# Reading a minibinder interface on a CDGSH zinc-finger protein

The target is a CDGSH-type zinc-finger protein from *Allonocardiopsis opalescens*, or possibly one domain of it.

Target sequence: MREDGEAEVVVTPCENGPLLVRGAVRITTQDGESIEAGRRTIALCRCGASAVKPFCDGSHKAVGFTAGSGPDRPRD

Starting binder, 83 residues: SLKRYFAIEKRLYEIEQALYKNDFRRAIRLAEEIASMLSDPKVRRDFLEFAEFIRTLKNKGVKLTRKEVDELMDFLVRALYAQ

Computed backbone of the complex, before any changes:
Amino acid sequence: MREDGEAEVVVTPCENGPLLVRGAVRITTQDGESIEAGRRTIALCRCGASAVKPFCDGSHKAVGFTAGSGPDRPRD
Amino acid sequence: SLKRYFAIEKRLYEIEQALYKNDFRRAIRLAEEIASMLSDPKVRRDFLEFAEFIRTLKNKGVKLTRKEVDELMDFLVRALYAQ
Repeated sequence: MREDGEAEVVVTPCENGPLLVRGAVRITTQDGESIEAGRRTIALCRCGASAVKPFCDGSHKAVGFTAGSGPDRPRD
Repeated sequence: SLKRYFAIEKRLYEIEQALYKNDFRRAIRLAEEIASMLSDPKVRRDFLEFAEFIRTLKNKGVKLTRKEVDELMDFLVRALYAQ
């Protein structure tokens, strides 16, 4: 169930860049320890080159990362 | 660099906090500081345009909702990272 502007978390893959996350989200390590995001709108690394993973630091631009905003293939 | 990354991210956090408190003067100053740290003229322009927009709101006595603050922060984060 989602209500307007409250419980919804939106994740948007930016063309050739990070995953933008908007909304109240909890980020943890694989062992369940909380990772501070600070802000409600954050950018997560998709390119693998960030020096501050899991967050984007703009390295995708330097490494020429390419990826679309949509899925490469549908999930069935 | 990591030093520049953390300087920018610290100020983004402070802009968000300033906007939630309707402290527009502080938000404007912080956005202009970030702009001075940026080498990409397109991104620098986006931050300066943000500062001018906030100045307009300040002059009109407009207050922001949480949703509007989130939308403004989305603009800044996209400007930095979604190119």

The site on the target combines strand residues (C14, L20, R22, A43), a basic loop from G38 to T41, a loop carrying V52, C56 and D57, and the helical residues H60 and K61. The binder meets it with helix 1, helix 4 and a short tail.

All structures and outcomes described here are predicted by a model, and none comes from an experiment. Each candidate is built on, and compared with, the current lead, which is at first the starting design. Target residues are always labelled as such; all others belong to the binder.

## 1. D70→V/A82→N

D70, on helix 4, forms a salt bridge with target R40, and A82, in the tail, rests against target C14. Predicted binding is greatly reduced, and the model cannot place the binder reliably. Losing the charge pair or crowding the tail could each be responsible.

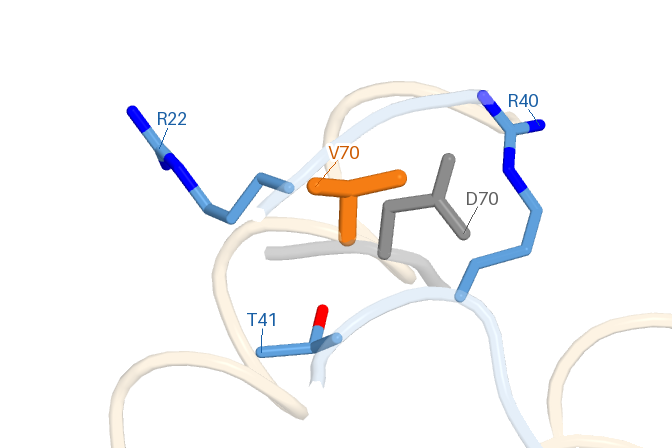
D70→V beside target R22, R40 and T41, with the old side chain gray, the new one orange and the target blue. Dashes in these pictures mark polar contacts in a single prediction; the text follows the consensus of the predictions, so the two can differ.

## 2. E71→L

E71, on helix 4, only grazes target R22. The mutation is predicted to be neutral and is not kept. Leucine makes the same marginal contact, suggesting that the charge here contributes little.

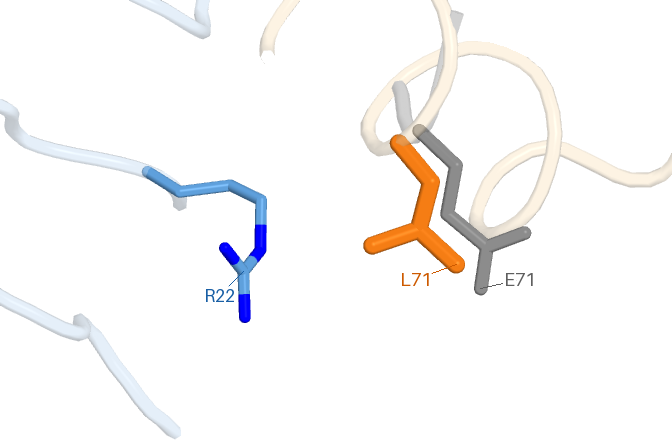
E71→L near target R22.

## 3. L12→Q/D70→W

L12, on helix 1, lies against target R39, while D70 pairs with target R40. The modelled interface deteriorates sharply, leaving no dependable pose. Both candidates that replace D70 fare badly, which hints that its salt bridge matters, but each carries a second mutation.

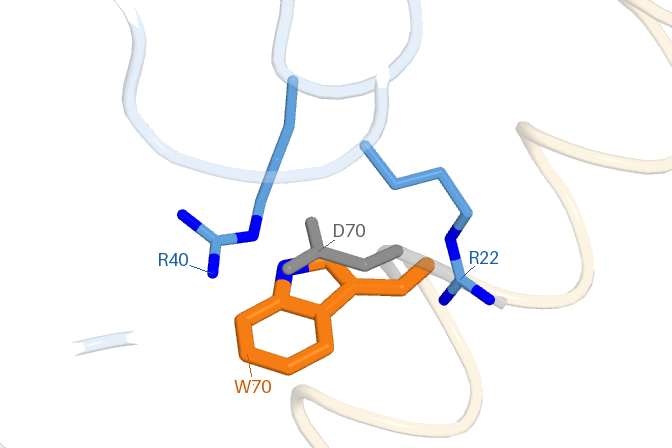
D70→W with target R22 and R40.

## 4. L80→A

L80, on helix 4, hydrogen-bonds through its backbone to target K61. This candidate is predicted to bind far more weakly. Alanine scarcely reaches that lysine, while Y13 and Y20 gain contacts with target R39 and R40, respectively. Since alanine has the same backbone, the leucine side chain probably helps position the helix end.

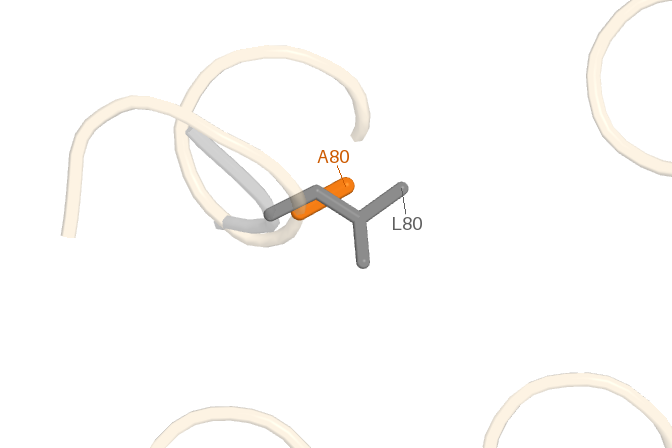
L80→A, with no target residue near enough to draw.

## 5. R66→Q/D74→E

On helix 4, R66 puts a positive charge near target R40, and D74 just brushes target L20, R22 and T41. Predicted binding is improved, and both mutations enter the current lead.

Q66 now lies against target R40, while E74, one methylene longer than aspartate, contacts target L20 and forms a salt bridge with target R22. Relieved repulsion and better reach are both plausible causes, and their shares cannot be separated.

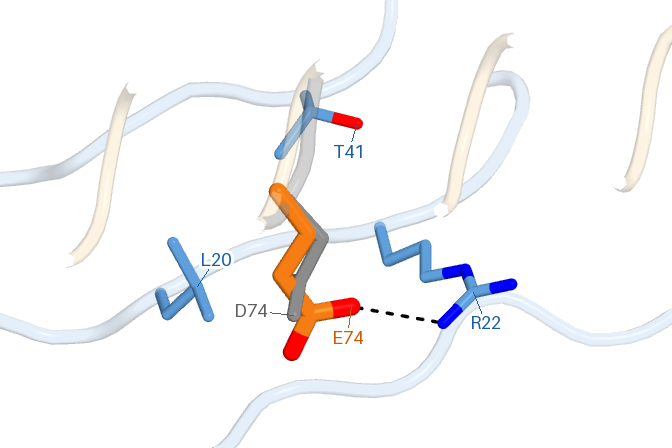
D74→E among target L20, R22 and T41.

## 6. E9→Q/Q83→S

E9, on helix 1, forms a salt bridge with target R39; the terminal Q83 skims target E15, H60 and K61. Predicted binding is essentially unchanged, so neither mutation is kept. Q9 hydrogen-bonds to the same arginine, and S83 grazes target E15 and N16. Y81 gains contacts with target P18 and G58, while Y13 loses target G38. A neutral hydrogen bond may be enough at position 9.

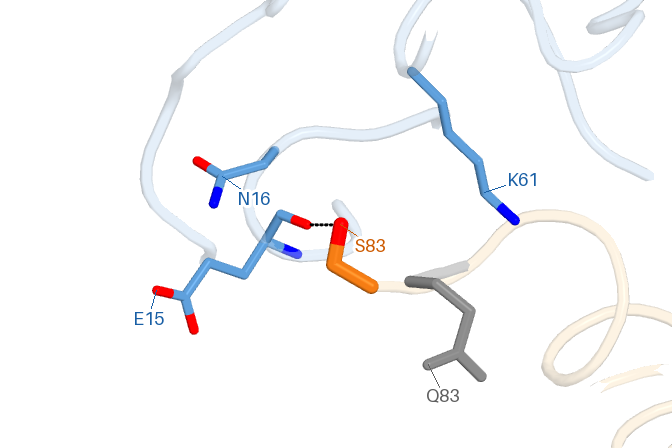
Q83→S near target E15, N16 and K61.

## 7. E16→H

E16, on helix 1, leans on target R39 and hydrogen-bonds to the backbone of target R40. The mutation is predicted to be strongly deleterious. Histidine touches target R39, R40 and T41 but loses that bond. New contacts from F6 and D70 do not compensate, suggesting that the precise backbone interaction matters more than extra packing.

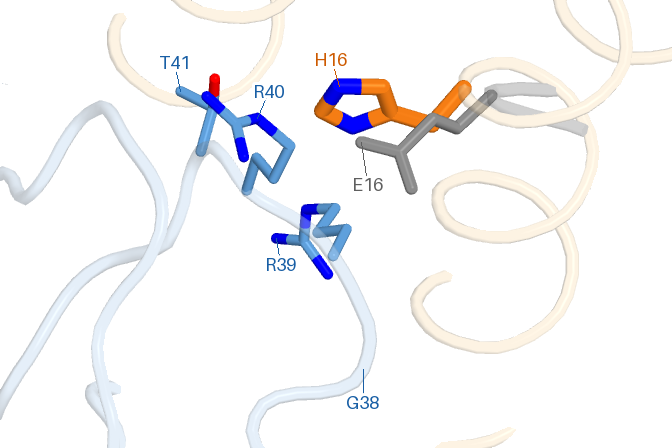
E16→H along target G38, R39, R40 and T41.

## 8. R78→M

R78, on helix 4, rests on target L20. Predicted binding stays about the same, and the current lead stands. Methionine preserves the contact, which probably depends on the nonpolar stem of the side chain more than on its charge.

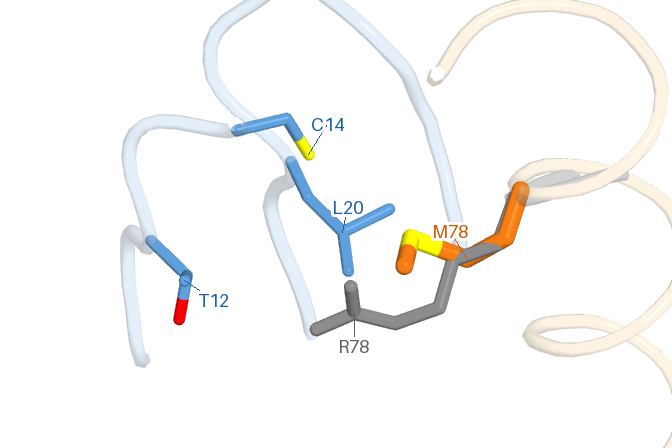
R78→M beside target T12, C14 and L20.

## 9. Q66→K/Y81→L

Q66 contacts target R40. Y81, at the end of helix 4, nestles against target A43, C56 and D57 and makes a backbone hydrogen bond to target H60. Together the mutations are predicted to weaken binding severely, and the binder's placement becomes uncertain. Lysine may restore charge repulsion, while leucine may cover the surface less well than a ring.

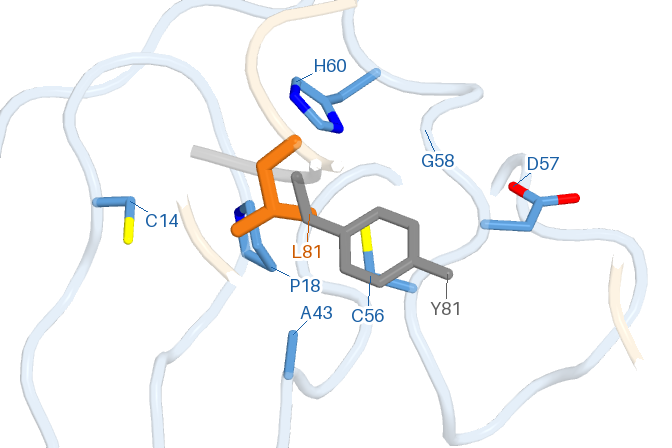
Y81→L with target residues including A43, C56, D57 and H60.

## 10. Y20→L/Y81→R

Y20, on helix 1, lightly touches target R40, and Y81 covers target A43, C56 and D57. The modelled interface deteriorates greatly, with no trustworthy arrangement of the complex. A flexible, charged arginine probably suits the ring's site poorly, although the loss of Y20 may contribute.

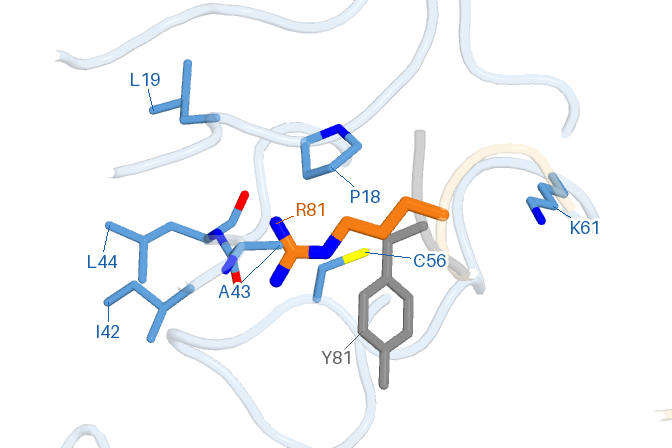
Y81→R laid onto the earlier design's pose, near target residues including P18, A43 and C56.

## 11. E9→W

E9 pairs with target R39. With tryptophan here, predicted binding is much reduced and no reliable pose emerges. Glutamine is tolerated in candidate 6, so bulk or the loss of a polar partner for the arginine is a likelier cause than loss of charge alone.

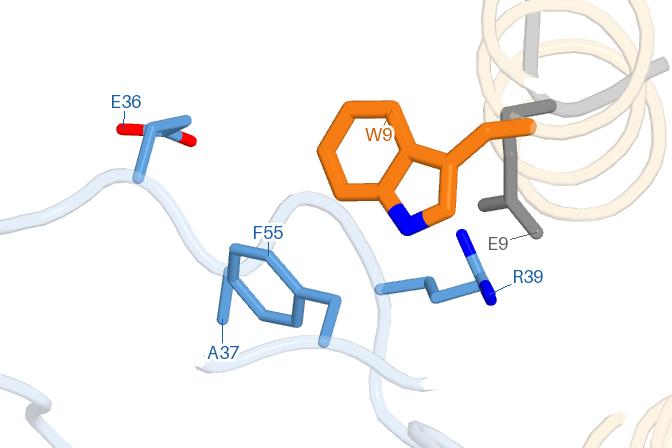
E9→W near target E36, A37, R39 and F55.

## 12. V77→A

V77, on helix 4, sits against target L20 and T41. The candidate is predicted to bind more weakly. Alanine hardly reaches either residue, and E74 loses its packing against target L20, although Y20 and Y81 gain contacts. Valine's branched side chain seems to fill space that a methyl group cannot.

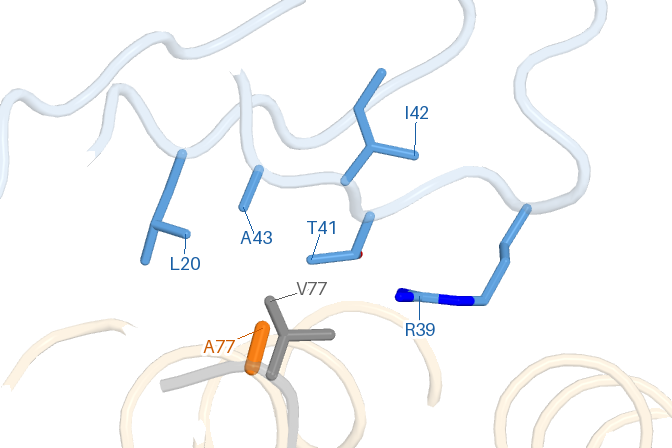
V77→A facing target L20, R39, T41, I42 and A43.

## 13. E74→W

E74 touches target L20 and forms a salt bridge with target R22. The mutation is predicted to be deleterious. Tryptophan spreads across target T12, L20, R22 and T41, but the salt bridge disappears, Q66 loses target R40 and V77 loses target L20. The large ring apparently sacrifices a charge pair and displaces useful packing.

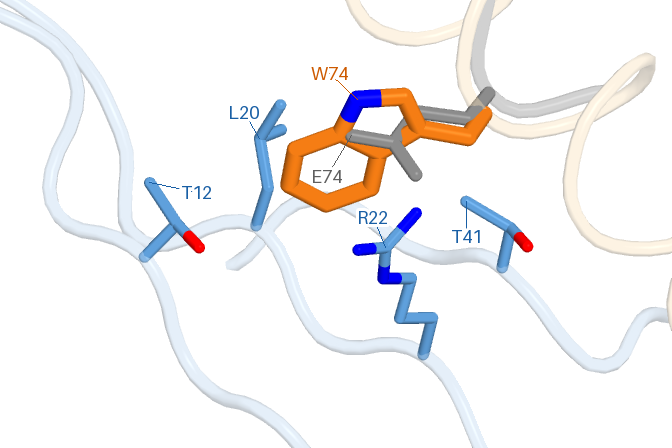
E74→W with target T12, L20, R22 and T41.

## 14. Y20→L/Y81→L

Y20 brushes target R40, while Y81 lies on target A43, C56 and D57. Predicted binding is sharply reduced. L20 of the binder finds no stable partner. L81 keeps the backbone bond to target H60 and touches target P18 and C56, but gives up target A43 and D57; A82 also loses target C14. This points toward the missing ring at position 81, without isolating it.

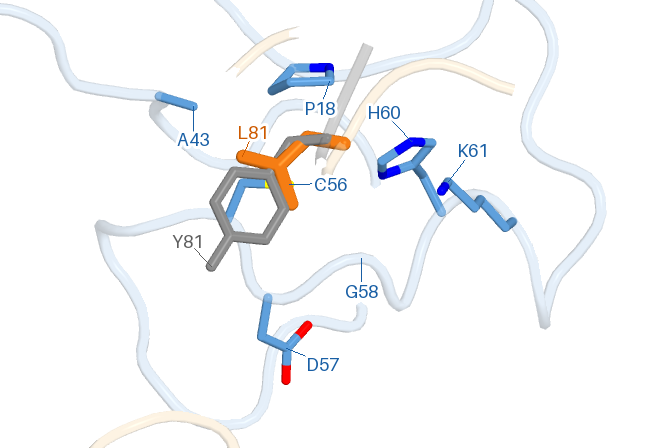
Y81→L among target residues including P18, A43, C56 and H60.

## 15. Y81→F

This mutation removes only the hydroxyl from the ring that meets target A43, C56 and D57. It is predicted to weaken binding. Phenylalanine retains those contacts and the backbone bond to target H60, and F6 gains target V52. The hydroxyl appears to matter, but the contacts do not show why.

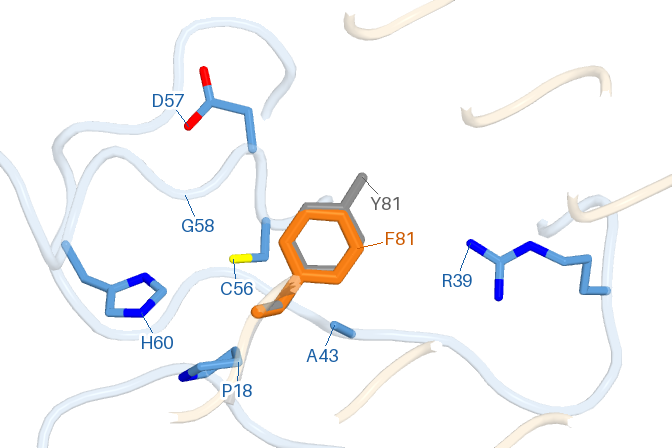
Y81→F with target residues including R39, A43, C56 and D57.

## 16. Y13→G

Y13, on helix 1, lies against target G38. The modelled interface improves, and the mutation joins the current lead. Glycine makes only faint contact with target G38 and R39, so added packing is not the explanation. Removing the ring may let the helix settle against the loop, despite glycine's usual cost to helix stability.

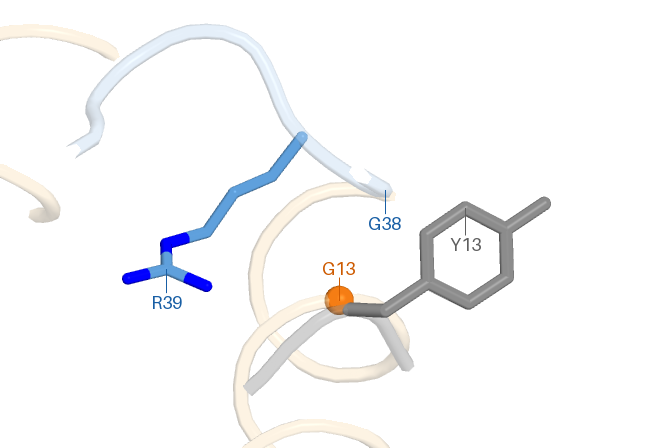
Y13→G beside target G38 and R39.

## 17. Y5→A/E9→T

On helix 1, Y5 covers target V52 and D57, and E9 pairs with target R39. The candidate is predicted to bind much more weakly, and its pose is uncertain. Alanine removes aromatic surface and threonine may be too short to reach the arginine; either could account for the decline.

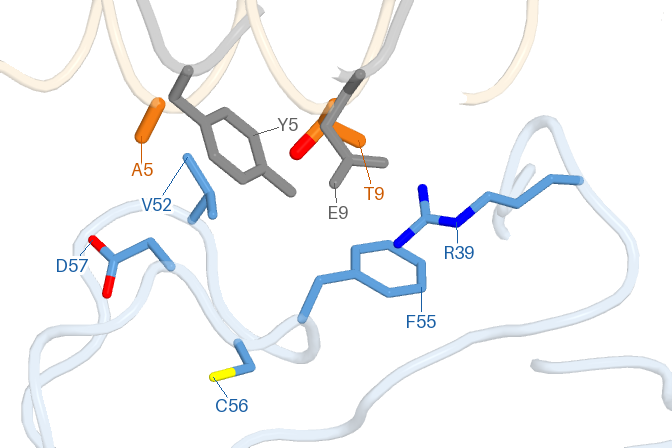
Y5→A/E9→T near target R39, V52, F55, C56 and D57.

## 18. K3→R

K3, on helix 1, has no persistent contact with the target. Predicted binding is effectively unchanged, and the mutation is not kept. Arginine finds no partner either, as might be expected of a conservative swap outside the interface.

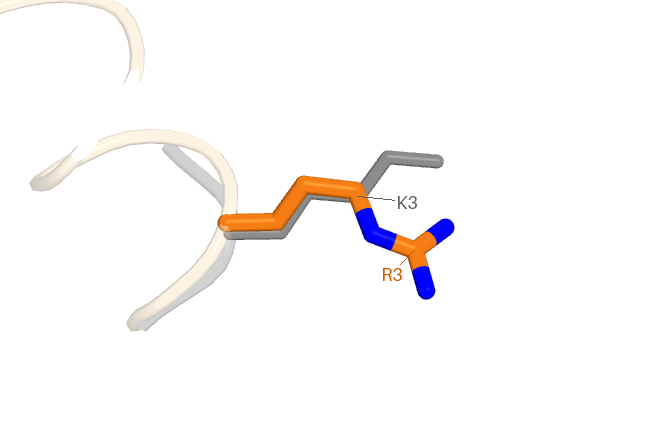
K3→R, with no target residue close enough to show.

## The resulting design

The best design is candidate 16, carrying Y13→G/R66→Q/D74→E. It is predicted to bind far more tightly than the start, with a confidently modelled interface.

Final sequence: SLKRYFAIEKRLGEIEQALYKNDFRRAIRLAEEIASMLSDPKVRRDFLEFAEFIRTLKNKGVKLTQKEVDELMEFLVRALYAQ

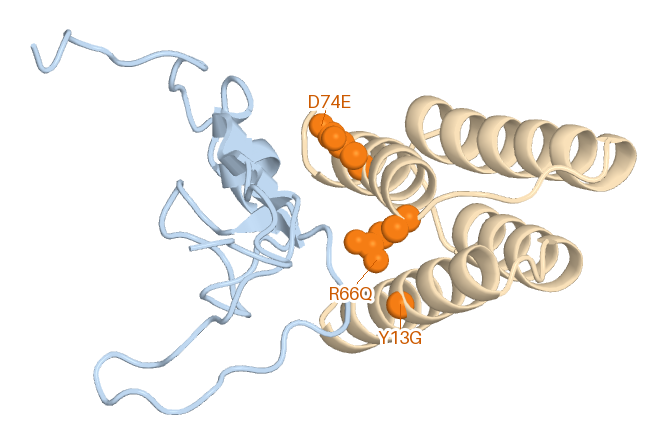
The final complex, with the target pale blue, the binder pale orange and side chains that differ from the start as orange spheres.

## What this target wants from a binder

The predictions favor acidic or polar partners for the target's arginines: E9 for target R39 (glutamine may also serve), E74 for target R22 and probably D70 for target R40. They also favor E16 bonding to the backbone of target R40, and apparently a neutral residue over a positive one at position 66.

For packing, they favor valine at 77 against target L20 and T41, leucine at 80, and tyrosine at 81, where even phenylalanine falls short. Y5 probably helps against target V52 and D57, though it is never changed alone. Glycine is preferred to tyrosine at 13, while positions 3, 71 and 78 tolerate the substitutions tried.

The computed outcomes argue against tryptophan at 9 or 74, histidine at 16, and alanine at 77 or 80. At positions 16 and 74, touching more of the target does not make up for losing a well-placed polar interaction.